A nanobody against archease, substitution by substitution

The target is the protein archease: MLGGRARLMFTGALIPFEGLNVEGGYRFLEHSSDVYVEAWGESLEEAFRQAAKAMFDTMTDLRLVEHRVEVEVSAEGFDEQELLYSWLEALLVKYEVESLLFSEFKIYPIRREGEILKLKASAYGEPLNLEKHPSKVEIKAVTYHLMEIERMEKGFRVRVLFDS

The starting nanobody is: QVQLVESGGGLVQAGGSLRLSCAASGSIFRILLMGWYRQAPGKQREVVATSFSAGSTLYADSVKGRFTISRDNDKNTVDLQMNNLKPEDTADYYCRARVADWSGEVDDYWGQGTQVTVSS

This is the structural model for those sequences.
Amino acid sequence: MLGGRARLMFTGALIPFEGLNVEGGYRFLEHSSDVYVEAWGESLEEAFRQAAKAMFDTMTDLRLVEHRVEVEVSAEGFDEQELLYSWLEALLVKYEVESLLFSEFKIYPIRREGEILKLKASAYGEPLNLEKHPSKVEIKAVTYHLMEIERMEKGFRVRVLFDS
Amino acid sequence: QVQLVESGGGLVQAGGSLRLSCAASGSIFRILLMGWYRQAPGKQREVVATSFSAGSTLYADSVKGRFTISRDNDKNTVDLQMNNLKPEDTADYYCRARVADWSGEVDDYWGQGTQVTVSS
């Protein structure tokens, strides 16, 4: 965190996000008009976490988003692609409705209940502050177009295109 | 509070067509997804078709080329055009919508169902 461990601003104490040693990452791929992201990790949950980080890094400087609130987020789908779509859309809705930016996520193990995959997570961030958080690229929608989920020898890779 | 109302079910001869419609009303900020599911007697509910907010669509393999999902975001409706119907398409058809409300909460809503019977 810039300027030390915590500063109490919005809902009380800054929530520590310590102890996550996670192998994963994301990168931006070339696309003519939209934002195309590749994210990966040792688990499907980690790849989904990295995709969410990439989405917010698209819209602002992720390094400037402090962990001042924790919000519970859930998603579901009948397969992994619908689940990824629903995960990212739920976060985008929080940004659009509540003006919340997120920079970190804790995704619990994805569960199957009948034919439905279910995801629960905590998202960590703070309210948008136009004097603090730069406006980079506006994301209008998460899309299913060009979406990929691939199981690799060690872990998972996802690709998702954001309409900008 | 969101409500989904289906219509368009009924009895049809094999090879015929039906069009199902579903309208969402209530406290809606954005509909993230709308889709159709079906449940035949003695079977589990299965997905038929899904329309995402960005316009992408998914179909179950058993209905590809025969069914077409379409969505009207201005009216908050989703339709399912079912062509070349087969007896195995006989089921209760349910509309589903995943809806964000004005507080930022996202929930799933289901219609009450409409029966489709395809006679041979």

The site centers on a helical stretch of archease, where the acidic E82, E89, E96 and E98 lie among Y85, S86, V93, K94 and V97. Flanking it are a strand carrying E76 and loops carrying F78, E115 and Y144. Both chains are numbered sequentially, without an antibody numbering scheme. All structures here are models, and the effects on binding are computed estimates that no experiment has checked.

We begin with F29S in CDR1, where the phenylalanine rests against target V97. The substitution is predicted to destabilize the complex. The model no longer settles on a reliable binding mode, probably because serine is too small to cover the valine.

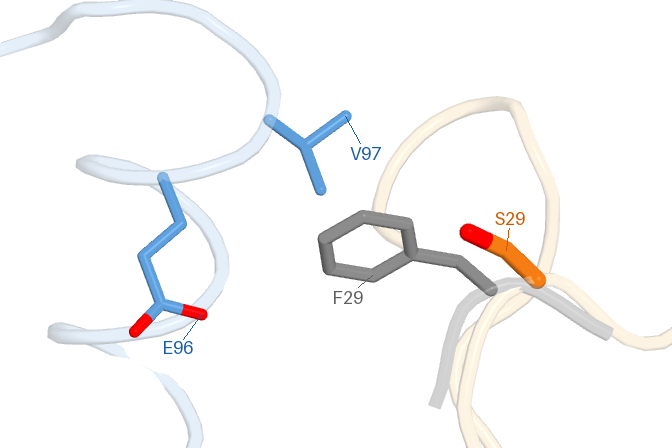
F29S near target E96 and V97, with the old side chain gray, the new one orange and target residues blue. Only one of the repeated predictions is pictured each time, with dashes for its possible hydrogen bonds; the description keeps to bonds found in a majority of the models.

Next is R96N in CDR3, replacing an arginine that forms a salt bridge with target E82. Predicted affinity decreases, and the pose becomes uncertain. Asparagine is shorter and neutral, so it presumably cannot replace that ion pair.

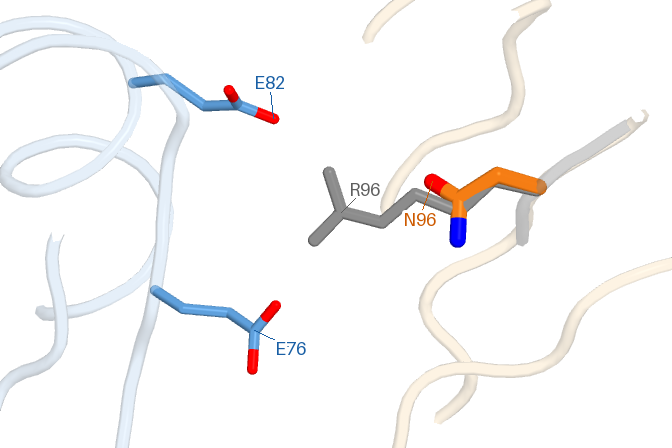
R96N laid onto the earlier pose, near target E76 and E82.

E105W exchanges the CDR3 glutamate that pairs with target K94 for tryptophan. This is computed to be unfavorable. No dependable pose emerges, and the likely cost is trading a complementary charge for a bulky ring.

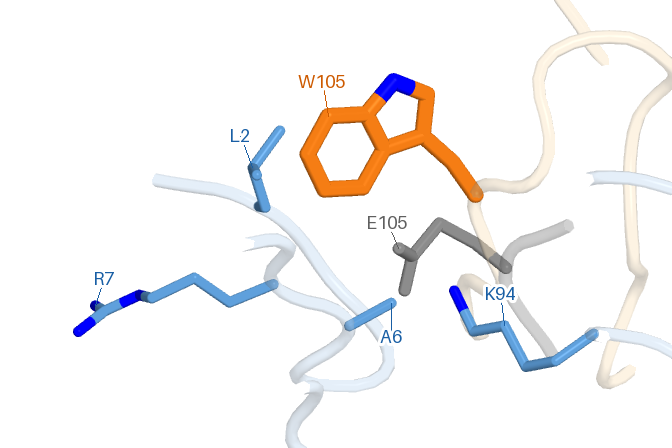
E105W with target L2, A6, R7 and K94.

F29Y adds a hydroxyl to the ring lying on target V97. Predicted affinity increases, and this becomes the working design. Tyrosine keeps the valine contact and hydrogen-bonds to target E96, while binder R30, already paired with E96, gains a salt bridge to target E89. The residue seems suited to a spot where a hydrophobic patch borders a carboxylate.

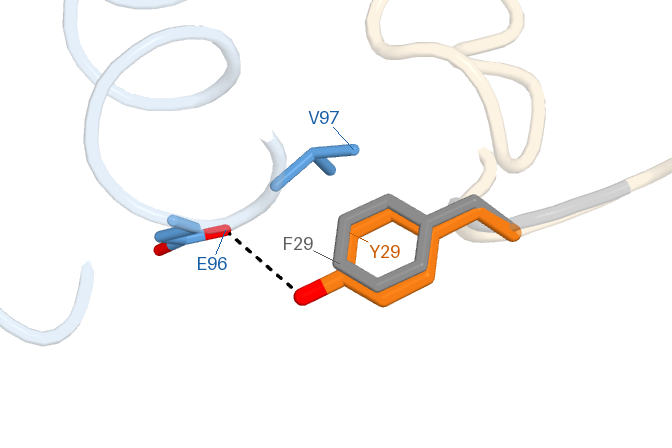
F29Y beside target E96 and V97.

S103K alters a CDR3 serine that only grazes target V97 and E98. The prediction is essentially unchanged, so serine stays. Lysine merely brushes the same residues and K94, suggesting a peripheral position. Binder R98 gains hydrogen bonds to target S86 and the E76 backbone, without evident benefit.

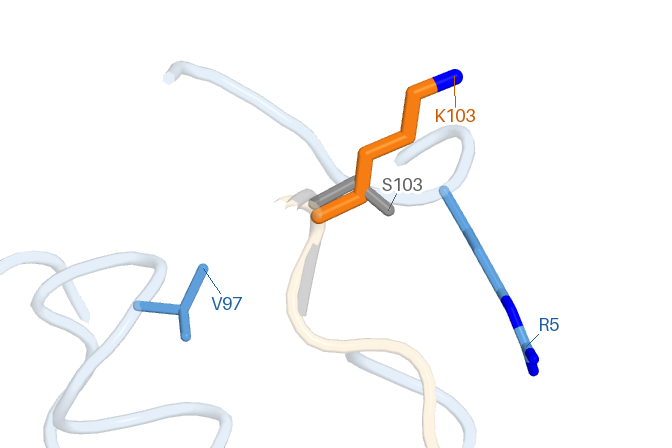
S103K with target R5 and V97.

G104D gives a side chain to the CDR3 glycine whose backbone hydrogen-bonds to target K94. It is predicted to destabilize the complex severely. The model cannot place the nanobody with confidence, perhaps because a carboxylate fits poorly so close to the helix and its glutamates.

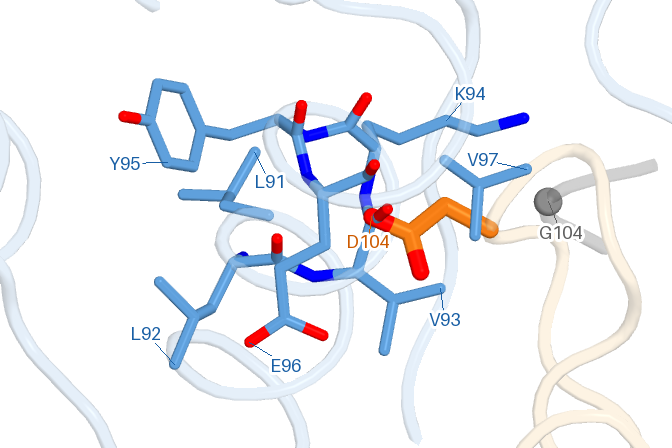
G104D laid onto the earlier pose, against target residues L91 through V97.

G104L tries a hydrophobic side chain at the same glycine. Predicted affinity again falls steeply, with no reliable pose. Since leucine is uncharged, crowding may be a problem it shares with aspartate.

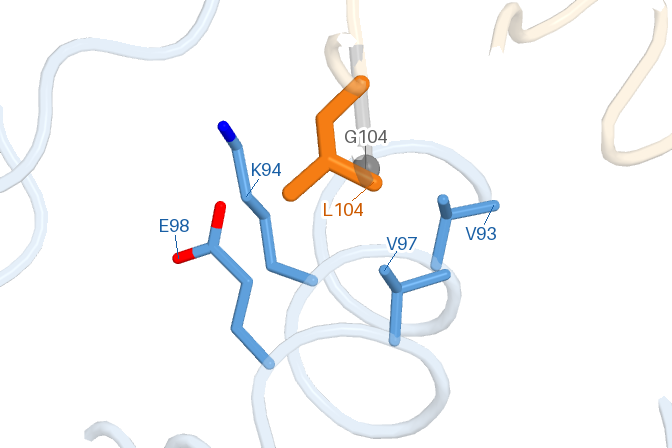
G104L near target V93, K94, V97 and E98.

R98V replaces a CDR3 arginine that lies against target S86. The change is computed to be strongly unfavorable, leaving the binding mode unresolved. Valine probably lacks the reach, and it offers no positive charge to this acidic neighborhood.

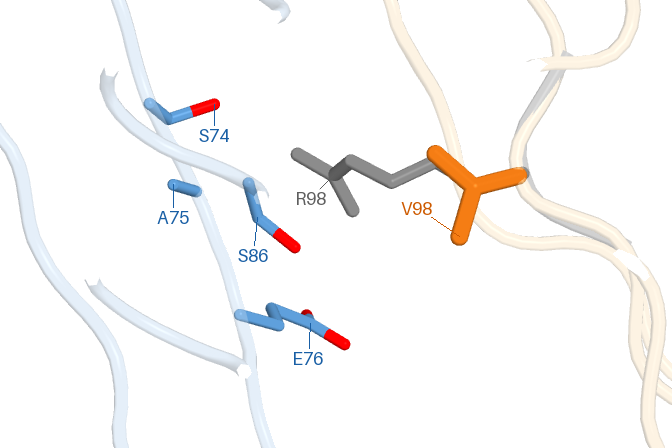
R98V laid onto the earlier pose, with target S74, A75, E76 and S86.

Y29D substitutes aspartate for the tyrosine contacting target E96 and V97. Predicted affinity drops sharply, and the pose is poorly defined. As with serine, the ring is gone, and here a negative charge would also face E96.

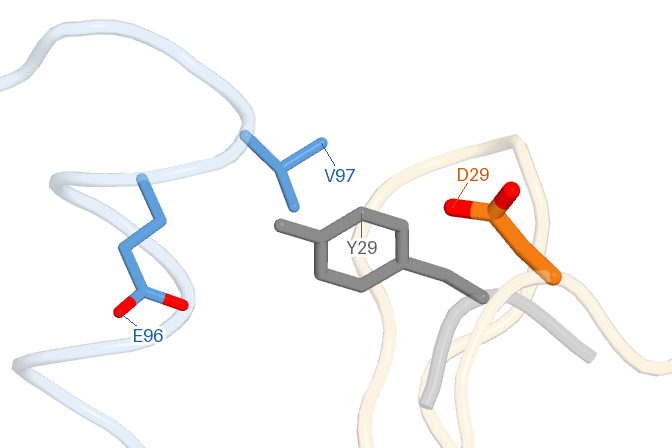
Y29D near target E96 and V97.

A100F enlarges the CDR3 alanine that sits on target V93. This is predicted to destabilize the complex greatly. No convincing arrangement is found, plausibly because a phenyl ring cannot fit where a methyl group already meets the helix.

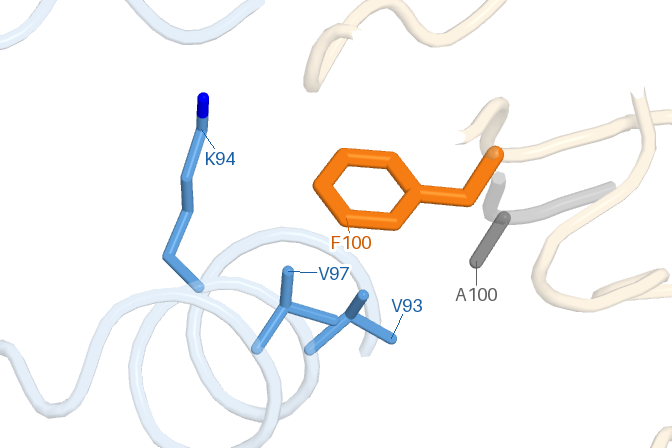
A100F with target V93, K94 and V97.

G104A returns to the glycine that hydrogen-bonds to target K94 through its backbone. The substitution is predicted to stabilize the complex substantially and joins F29Y in the working design. Alanine nestles against target K94, V97 and E98, apparently filling a space too tight for leucine or aspartate. Binder R98 also trades simple contact with target S86 for hydrogen bonds to it and the E76 backbone. Those bonds appeared with S103K to no advantage, so the methyl group is the likelier explanation.

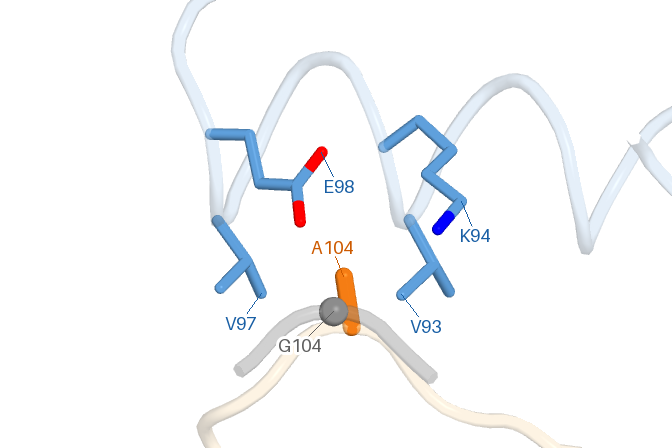
G104A against target V93, K94, V97 and E98.

R30L removes the CDR1 arginine that bridges target E89 and E96. It is computed to be highly unfavorable, and the pose becomes unreliable. Leucine cannot pair with either carboxylate, which likely explains the loss.

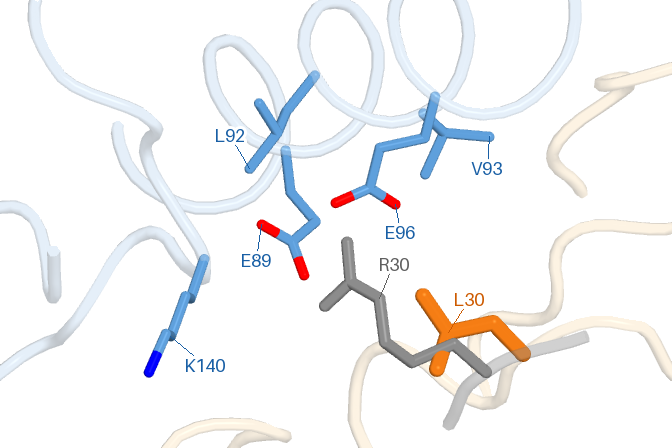
R30L with target E89, L92, V93, E96 and K140.

R30H offers those glutamates a polar ring in place of arginine. Predicted affinity decreases markedly. Histidine holds no consistent contact with the target, and binder R98 loses its bond to the target E76 backbone. A shorter, mostly neutral side chain seems unable to span the acidic pair.

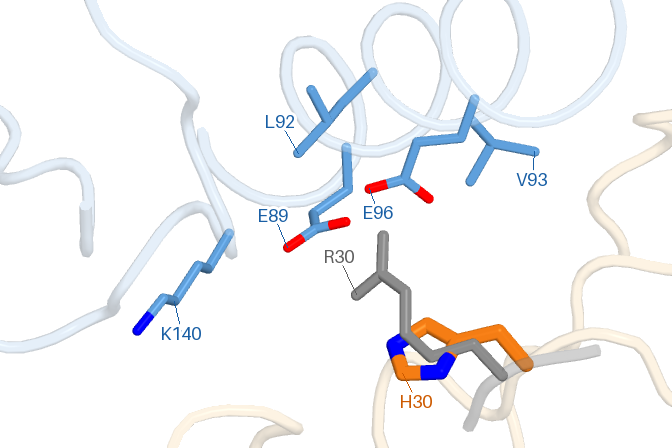
R30H with target E89, L92, V93, E96 and K140.

D108S changes a CDR3 aspartate that sits close to the like charge of target E76. Predicted affinity rises considerably, and the working design takes this on alongside F29Y and G104A. Serine hydrogen-bonds to E76, binder R96 and R45 gain salt bridges to target E76 and E115 respectively, and binder L33 meets target E82. Binder Q44 loses contact with E115, and binder R98 its bond to the E76 backbone. Replacing repulsion with a hydrogen bond probably lets this side of the interface settle.

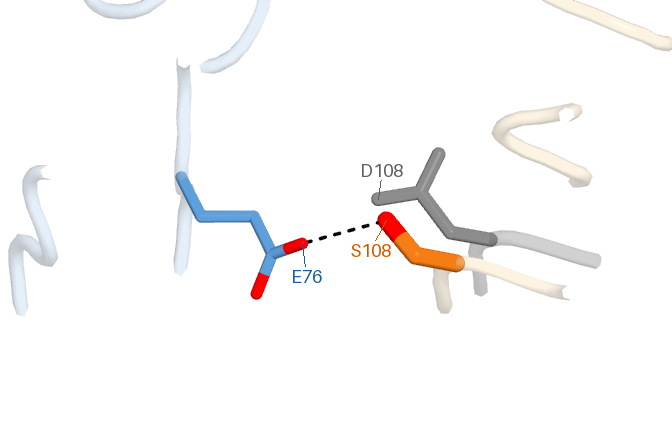
D108S beside target E76.

R30F puts an aromatic ring in place of the arginine paired with target E89 and E96. A large destabilization is predicted. Phenylalanine makes only glancing contact with E89. Binder S53 picks up a hydrogen bond to that glutamate, but binder Y29 no longer lies against target E96, and the R45 bridge to target E115 disappears. Bulk, it appears, does not substitute for charge here.

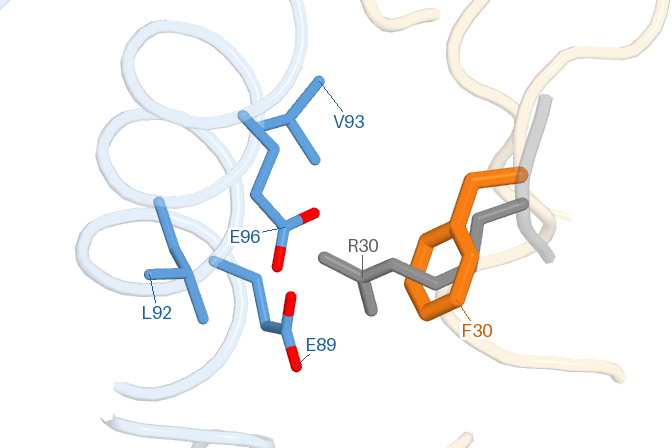
R30F near target E89, L92, V93 and E96.

L33P replaces the CDR1 leucine resting on target E82 and Y85. This is computed to be very unfavorable. Proline keeps only the Y85 contact, and neighboring binder L32 loses its backbone hydrogen bond to that tyrosine. The contacts of binder Y29 with target E96 and binder R45 with target E115 suffer too, suggesting that proline distorts the backbone and shifts the fit.

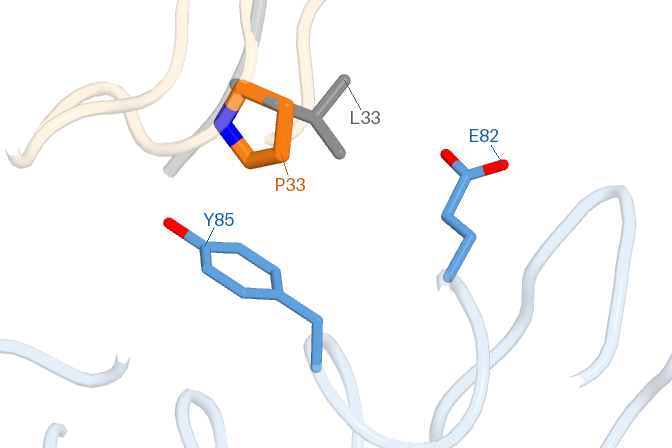
L33P with target E82 and Y85.

S108G strips away the serine side chain that hydrogen-bonds to target E76. Predicted affinity decreases greatly, and no clear pose remains. Glycine also avoids aspartate's charge, so relief of repulsion seems insufficient, and the hydroxyl or serine's less flexible backbone probably matters too.

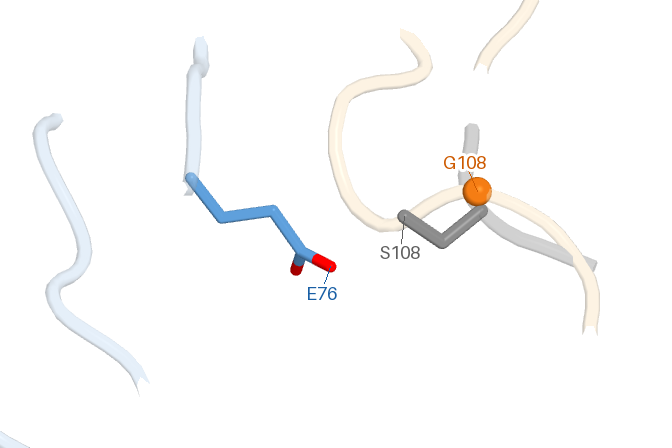
S108G laid onto the earlier pose, near target E76.

The best design carries F29Y, G104A and D108S. Its interface is modeled with confidence, and its predicted affinity is far above that of the starting nanobody.

Its sequence is: QVQLVESGGGLVQAGGSLRLSCAASGSIYRILLMGWYRQAPGKQREVVATSFSAGSTLYADSVKGRFTISRDNDKNTVDLQMNNLKPEDTADYYCRARVADWSAEVDSYWGQGTQVTVSS

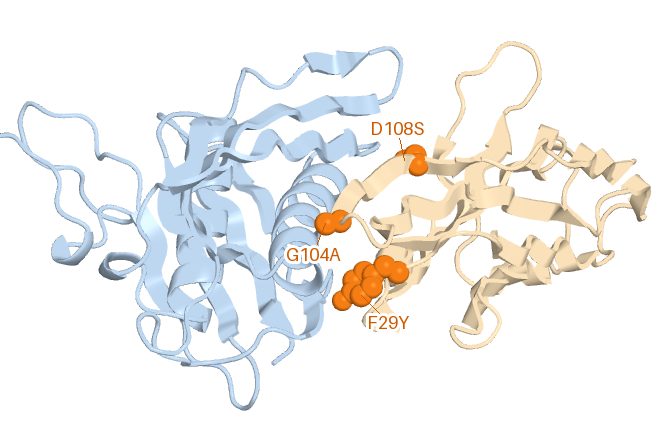
The final complex, with archease pale blue, the nanobody pale orange and the side chains that differ from the start as orange spheres.

For this target, the predictions favor a binder that answers the surface charges. That means arginine at binder position 30 for target E89 and E96, arginines at 96 and 98 for the region of target E76, E82 and S86, and glutamate at 105 for target K94. Position 108 does best with serine, a neutral hydrogen-bond partner for target E76.

Along the helix, the models prefer closely matched sizes: tyrosine at binder position 29 to cover target V97 and bond to E96, alanine at 100 and 104 against the surface around target V93 to V97, and leucine at 33 against target E82 and Y85. Binder F52 and L58 on target Y144, and framework Y37 and W110 on target F78, extend the modeled interface but were never varied. The predictions argue against neutralizing the salt bridges, placing acids beside the target's glutamates, losing the ring at 29, adding bulk beyond alanine at 100 or 104, and putting proline at 33 or glycine at 108.